Mutational trials on a minibinder against an OmpR family response regulator

The target is a DNA-binding OmpR family response regulator from Granulicella aggregans.

Target sequence: MKRRILLVDDEVAVLLTLKAVLEISGFDVDTAASAREGKAKLRKFEYSMVITDMRMESEDAGVDVVKAARAAAYNPAIALLTAFPTDEDGWQYTGADKMLVKPMQTRILLQQIEKLLETHEAKKAKATGVVAVPVKAVRKSAPKKAASKRVGTTKPSPRK

Starting binder sequence: SQREELEELFENFFKKIKKLIKEKKPLSEYEKVFKSAKKDFRKILEKAKYKDKKERARKEYLMQLFDAFFEELKELIKEQQ

Predicted complex (target, then binder):
Amino acid sequence: MKRRILLVDDEVAVLLTLKAVLEISGFDVDTAASAREGKAKLRKFEYSMVITDMRMESEDAGVDVVKAARAAAYNPAIALLTAFPTDEDGWQYTGADKMLVKPMQTRILLQQIEKLLETHEAKKAKATGVVAVPVKAVRKSAPKKAASKRVGTTKPSPRK
Amino acid sequence: SQREELEELFENFFKKIKKLIKEKKPLSEYEKVFKSAKKDFRKILEKAKYKDKKERARKEYLMQLFDAFFEELKELIKEQQ
Repeated sequence: MKRRILLVDDEVAVLLTLKAVLEISGFDVDTAASAREGKAKLRKFEYSMVITDMRMESEDAGVDVVKAARAAAYNPAIALLTAFPTDEDGWQYTGADKMLVKPMQTRILLQQIEKLLETHEAKKAKATGVVAVPVKAVRKSAPKKAASKRVGTTKPSPRK
Repeated sequence: SQREELEELFENFFKKIKKLIKEKKPLSEYEKVFKSAKKDFRKILEKAKYKDKKERARKEYLMQLFDAFFEELKELIKEQQ
């Protein structure tokens, strides 16, 4: 299953350019230009990671996105984007897993995204008792069958 | 609108890049396409009138992000050759 990322930022140039960087690196990327749109997509689709800007419709619009993402049963990794590191004192109270500082060299950004995904997936695997499979982005979009997708139900029970 | 111009720019850019990949063109051809796209990207941003220091810093950030996009594309192209 190819890892899917939601980008939330009200500046279209950032959304489109960062989407291009991430898609070239092997991710599927959806964009939202507001916290409202981002929250709607979080309910409609499942994401491995959500990356949201803090300031959009309001100074704390990103907090709403983080809350919605944390409430999602599929448990995405959550990162905040900030242009000013002096805001870092408050980001830990938002519930996000990581702060990403703009501007950032693309290699460092991609490394931090991969690391967060790997750490987050390992945490999820421990919680379920399943041994974590290393999930590295393959430059070619060949999906690994490490997802919970089943080839036909082996049991007709409605319990699982 | 700026959104429509940016969407068209990226769609045209990727269409040209996909063609160069299919035809197995050398990196110098990609650099020509990128330079043209970067000039257009800058023109689209300049229409938005960045009036204060924060807005000018956002323009510079966007130009750096666009450059980073091309650097990642170059690495992908090198891996295919």

All structures and binding effects described here are computed predictions, not experimental measurements.

Trial 1 makes L6R and L62W, and the variant loses to the starting design on predicted affinity. Binder Leu6 originally rests on target Val12 and Ala13, and binder Leu62 on target Ala13 and Val14. The variant cannot be placed reliably, so a poor fit of charge or bulk against this nonpolar patch is only a possibility.

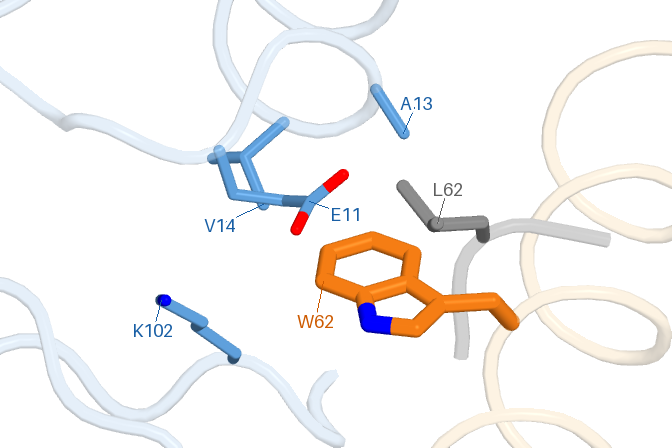
L62W near target Glu11, Ala13, Val14 and Lys102, with the old side chain gray, the new one orange and target residues blue. The close-ups each come from a single predicted structure, whose polar contacts are dashed; the description keeps to bonds found in a majority of the models.

In trial 2, L45M and E79Q appear to compromise modelled binding. Beforehand, binder Leu45 only grazes target Ala13, and binder Glu79 has no lasting contact. The variant's pose is uncertain, and the contacts do not explain the loss.

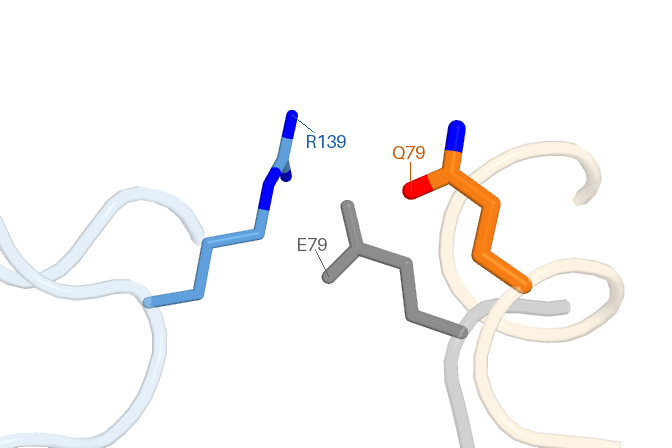
E79Q near target Arg139, with the variant laid onto the earlier pose.

When trial 3 puts Q80M into the binder, predicted affinity rises. Gln80 has no stable partner, whereas methionine brushes target Ile24, perhaps extending the nonpolar interface. Binder Leu65 and Phe66 also gain contact with target Ala13, and Phe66 with target Thr17. The mutation is kept.

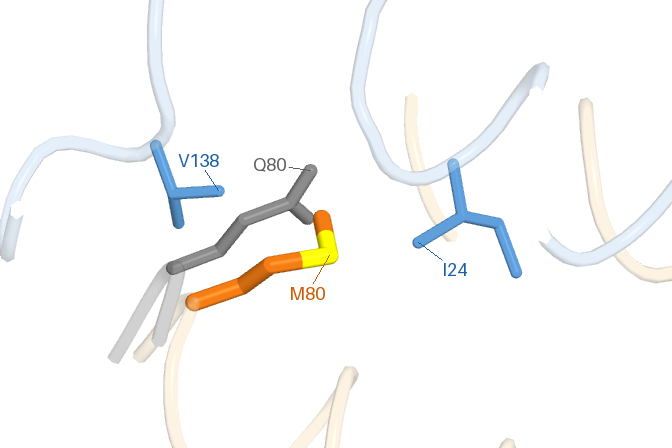
Q80M near target Ile24 and Val138, with the old binder laid onto the new pose.

Against the best design so far, the E7K and F10P variant of trial 4 loses heavily on predicted affinity. Binder Phe10 lies against target Leu16 and Thr17, while binder Glu7 skims target Val12 and Leu16. No reliable pose emerges afterwards. Proline removes the aromatic ring and probably distorts the first helix, although this trial does not separate the mutations.

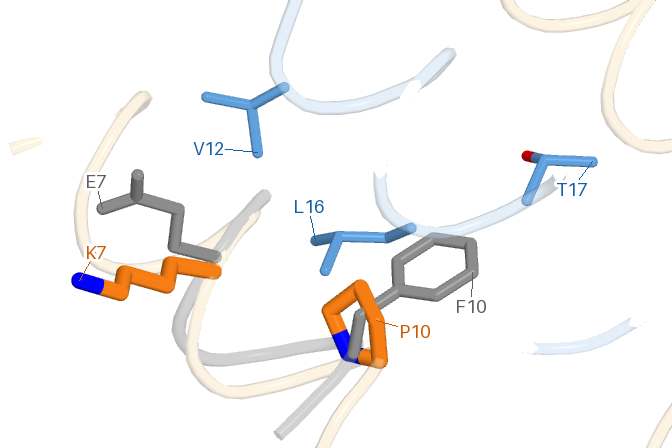
F10P and E7K with target Val12, Leu16 and Thr17.

In trial 5, F10Y and I17L are predicted to weaken binding. The first adds a hydroxyl to the ring that meets target Leu16 and Thr17, and the second reshapes a side chain just reaching target Ile24. Burying that hydroxyl could be costly, but the variant is not placed well enough to tell.

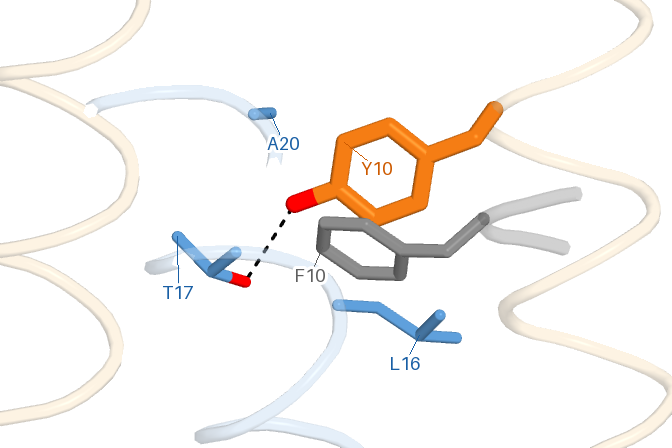
F10Y with target Leu16, Thr17 and Ala20.

With F14L and F66Y in trial 6, computed affinity rises. Binder Phe14 contacts target Lys19 and Ala20, whereas Leu14 covers Ala20 and Ile24, plausibly a better aliphatic match. Binder Tyr66 stays on target Ala13 and Thr17. Among other shifts, binder Lys18 gains a salt bridge to target Glu23, and binder Phe10 reaches target Ala20. Both mutations are carried forward, their separate contributions unknown.

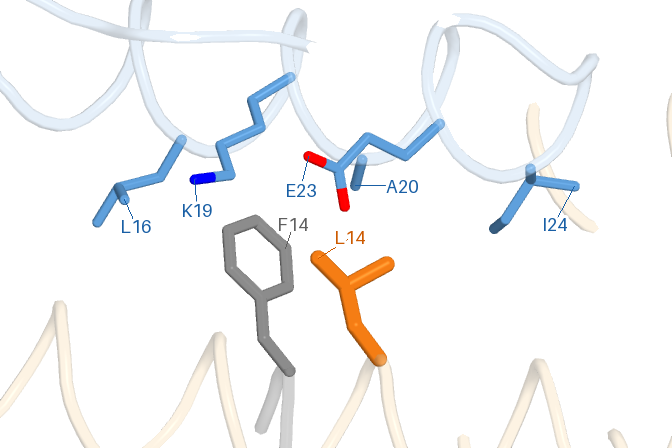
F14L with target Leu16, Lys19, Ala20, Glu23 and Ile24.

The K18Y and Y61F variant of trial 7 trails the best design so far on predicted affinity. Binder Phe61 sits more fully on target Val14 and reaches Pro103, but binder Tyr18 replaces the salt bridge to target Glu23 with a hydrogen bond, and binder Leu14 leaves target Ile24. These losses may outweigh the added packing.

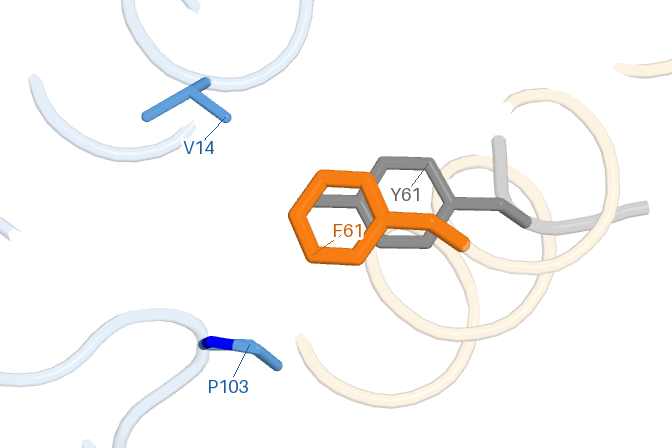
Y61F with target Val14 and Pro103.

In trial 8, L14R appears to compromise modelled binding severely. Arginine gives up leucine's packing on target Ala20 and Ile24, pairing with target Glu23 but approaching the positive charge of target Lys19. Binder Lys18 loses its own bridge to Glu23, and binder Met80 leaves Ile24. The new ion pair thus seems merely to replace an existing one, at the expense of nonpolar contact.

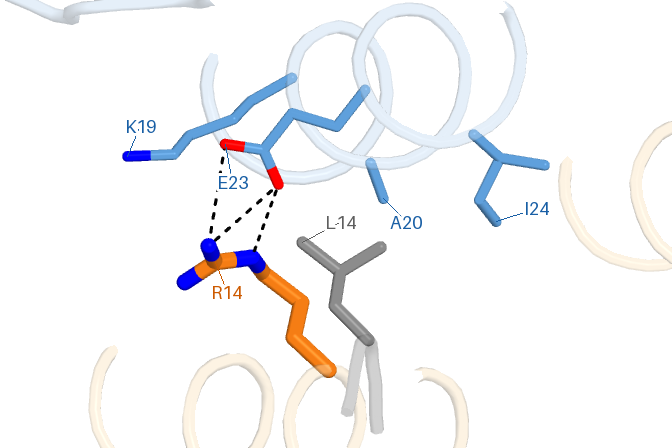
L14R with target Lys19, Ala20, Glu23 and Ile24.

When trial 9 introduces K18R, predicted affinity falls. The salt bridge to target Glu23 survives, and binder Leu76 gains target Ile24, but binder Glu7, Phe10 and Leu14 lose target Leu16, Thr17 and Ile24, respectively. Accommodating the larger cation may unsettle the first helix.

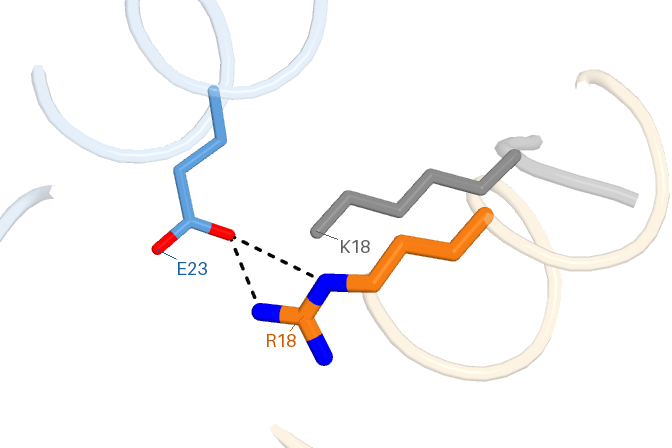
K18R with target Glu23.

The L6V and M80R variant of trial 10 ties with the best design so far on computed affinity. Binder Val6 meets target Leu16 more fully than leucine does, while binder Arg80 trades methionine's packing on target Ile24 for glancing contact with Ile24 and Ser25. The effects may cancel, and neither mutation is kept.

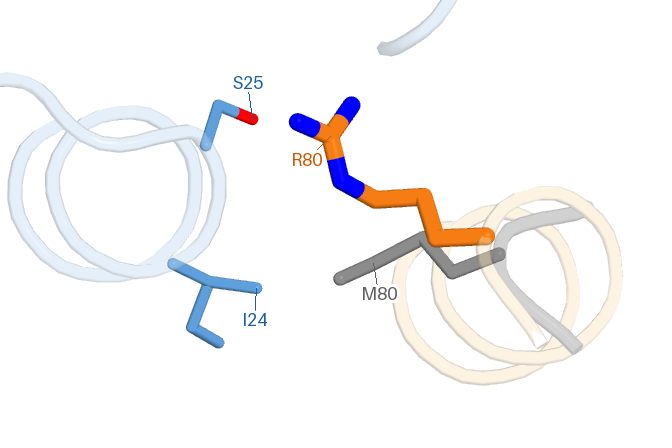
M80R with target Ile24 and Ser25.

In trial 11, E7I is predicted to impair binding. Glutamate lies against target Leu16, whereas isoleucine contacts target Val12, and binder Phe10 loses target Ala20. The new nonpolar contact apparently fails to repay those given up.

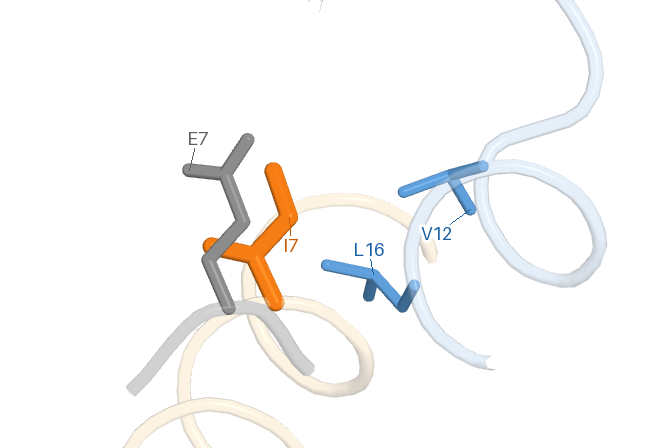
E7I with target Val12 and Leu16.

When trial 12 puts L65H into the binder, predicted affinity rises. Leucine rests on target Ala13, while histidine lies against target Val14 and Thr17 and hydrogen bonds to the latter. Binder Tyr66 gains a hydrogen bond to the Ala13 backbone, and binder Leu6 and Leu62 close onto that residue. Histidine may suit this site because it can both pack and satisfy a polar group. The mutation is kept.

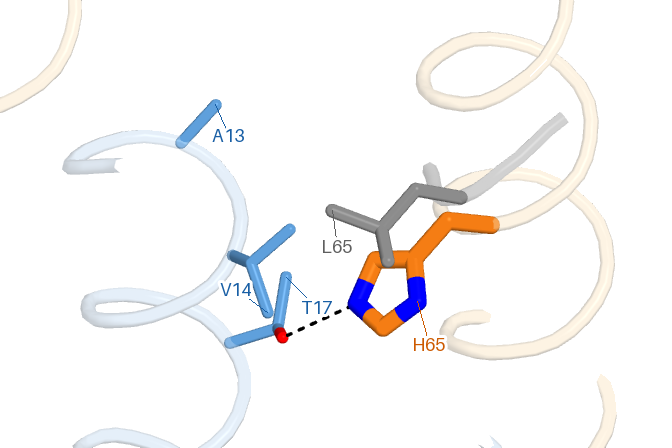
L65H with target Ala13, Val14 and Thr17.

Against the best design so far, the F41V and Y50S variant of trial 13 wins on predicted affinity. Neither position, in the binder's second helix and a loop respectively, steadily contacts the target before or after. Binder His65 nevertheless gains packing on target Ala13 and a hydrogen bond to its backbone, while binder Leu6 and Leu62 release Ala13 and binder Arg3 loses a salt bridge to target Glu37. The benefit is presumably indirect, and both mutations are carried forward.

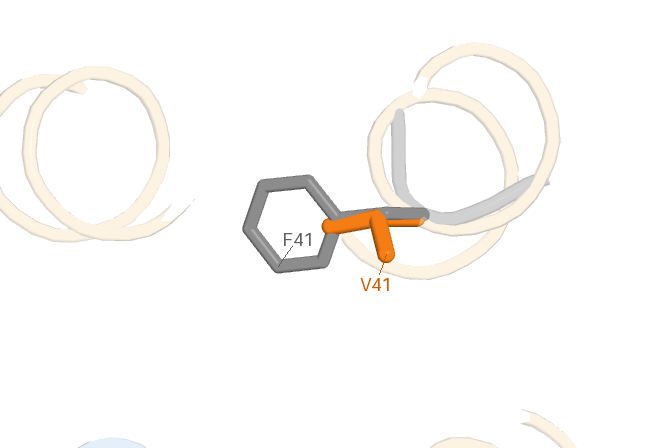
F41V, with the old binder laid onto the new pose and no target residue close enough to draw.

In trial 14, R3D and L76I appear neutral for modelled binding. Binder residue 3 stays against target Val12 despite the charge reversal, suggesting that this contact does not depend on charge. Binder Ile76 retains target Leu110 and adds Thr106. Neither mutation is kept.

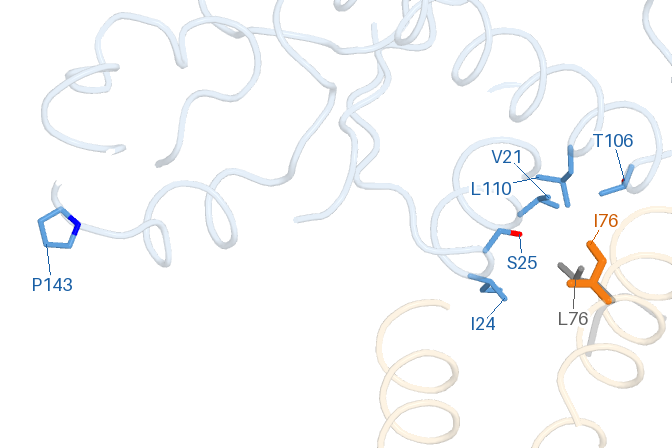
L76I with target residues including Val21, Ile24, Thr106 and Leu110.

With F34L in trial 15, predicted affinity holds. Neither side chain at this second-helix position has a steady target partner, which fits the lack of effect. The binder retains Phe34.

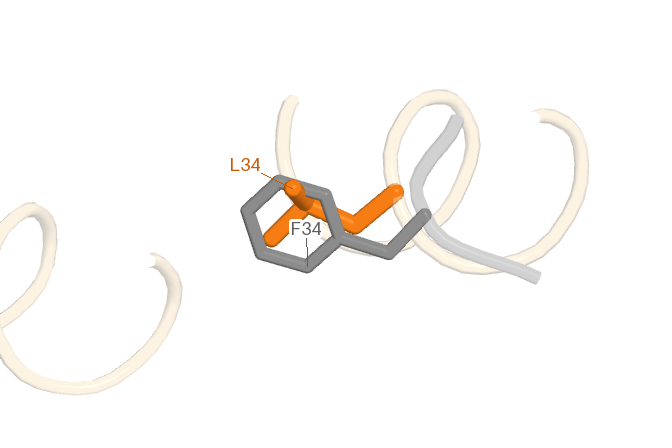
F34L, with no target residue close enough to draw.

The I21L variant of trial 16 is about level with the best design so far on predicted affinity. Leucine settles against target Ile24, which isoleucine only grazes. Other binder residues already cover Ile24, perhaps leaving little to gain, and the mutation is dropped.

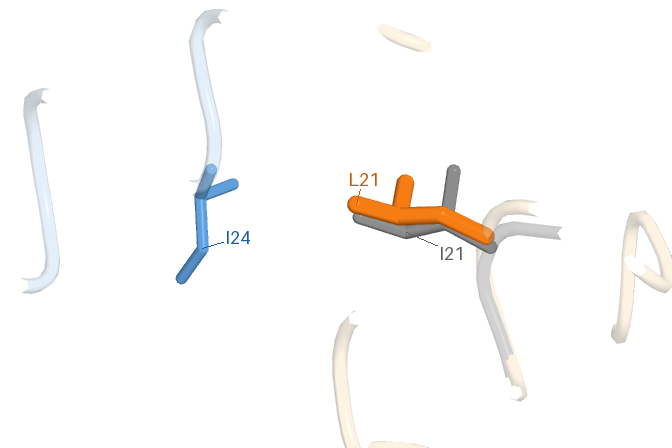
I21L with target Ile24.

In trial 17, E7K and L27M appear neutral for computed binding. Binder residue 7 still only skims target Leu16, and binder residue 27 remains without a steady partner. Binder Leu73 gains target Val21 as binder His65 loses target Val14. Neither mutation is kept, but the tolerance of E7K here points to F10P as the likelier cause of the loss in trial 4.

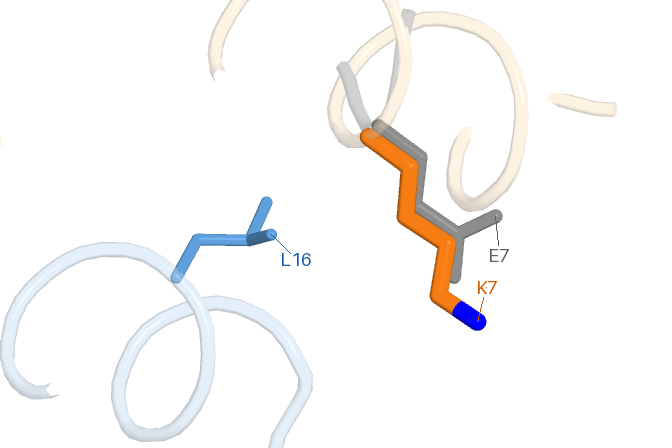
E7K with target Leu16.

When trial 18 introduces Y66D and E79D, predicted affinity falls sharply. Binder Asp79 preserves the salt bridge to target Arg107, but binder Asp66 loses the ring's contacts with target Ala13 and Thr17. The pose shifts, and binder His65 loses its backbone hydrogen bond and its packing on target Ala13 and Val14. New salt bridges to target Lys19 and Glu37 do not compensate. Y66D is the likelier cause, though it is not tested alone.

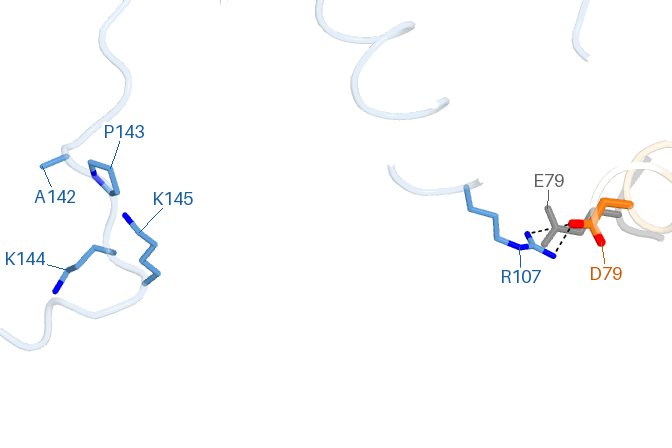
E79D with target Arg107, Ala142, Pro143, Lys144 and Lys145.

The best design overall comes from trial 13 and carries F14L, F41V, Y50S, L65H, F66Y and Q80M. It is predicted to bind far better than the start, with a confidently modelled interface.

Final binder sequence: SQREELEELFENFLKKIKKLIKEKKPLSEYEKVFKSAKKDVRKILEKAKSKDKKERARKEYLMQHYDAFFEELKELIKEMQ

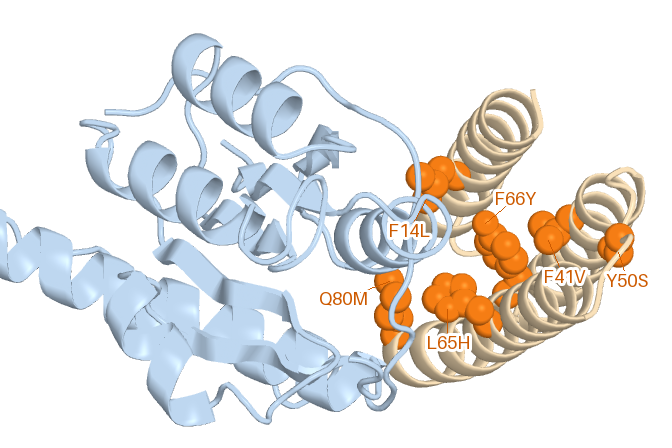
The final complex, with the target pale blue, the binder pale orange and side chains that differ from the start as orange spheres.

The predictions favor a binder whose first and third helices cover the largely nonpolar target surface from Val12 to Ile24. Aromatic rings at binder positions 10, 66 and 69 lie over target Ala13, Leu16, Thr17, Ala20 and Val21, while the nonpolar binder residues Leu14, Ile17, Leu73 and Met80 gather around target Ile24. Histidine is favored over leucine at binder position 65, where it hydrogen bonds to target Thr17 and the Ala13 backbone. Around this core, binder Lys18, Arg58 and Glu79 pair with target Glu23, Glu11 and Arg107, respectively.

The predictions disfavor arginine at binder position 14, isoleucine at 7 and even a conservative replacement of Lys18. Paired mutations also suggest avoiding proline at 10 and aspartate at 66. Extra contacts alone often bring no predicted gain, and new salt bridges appear to be poor substitutes for the central packing.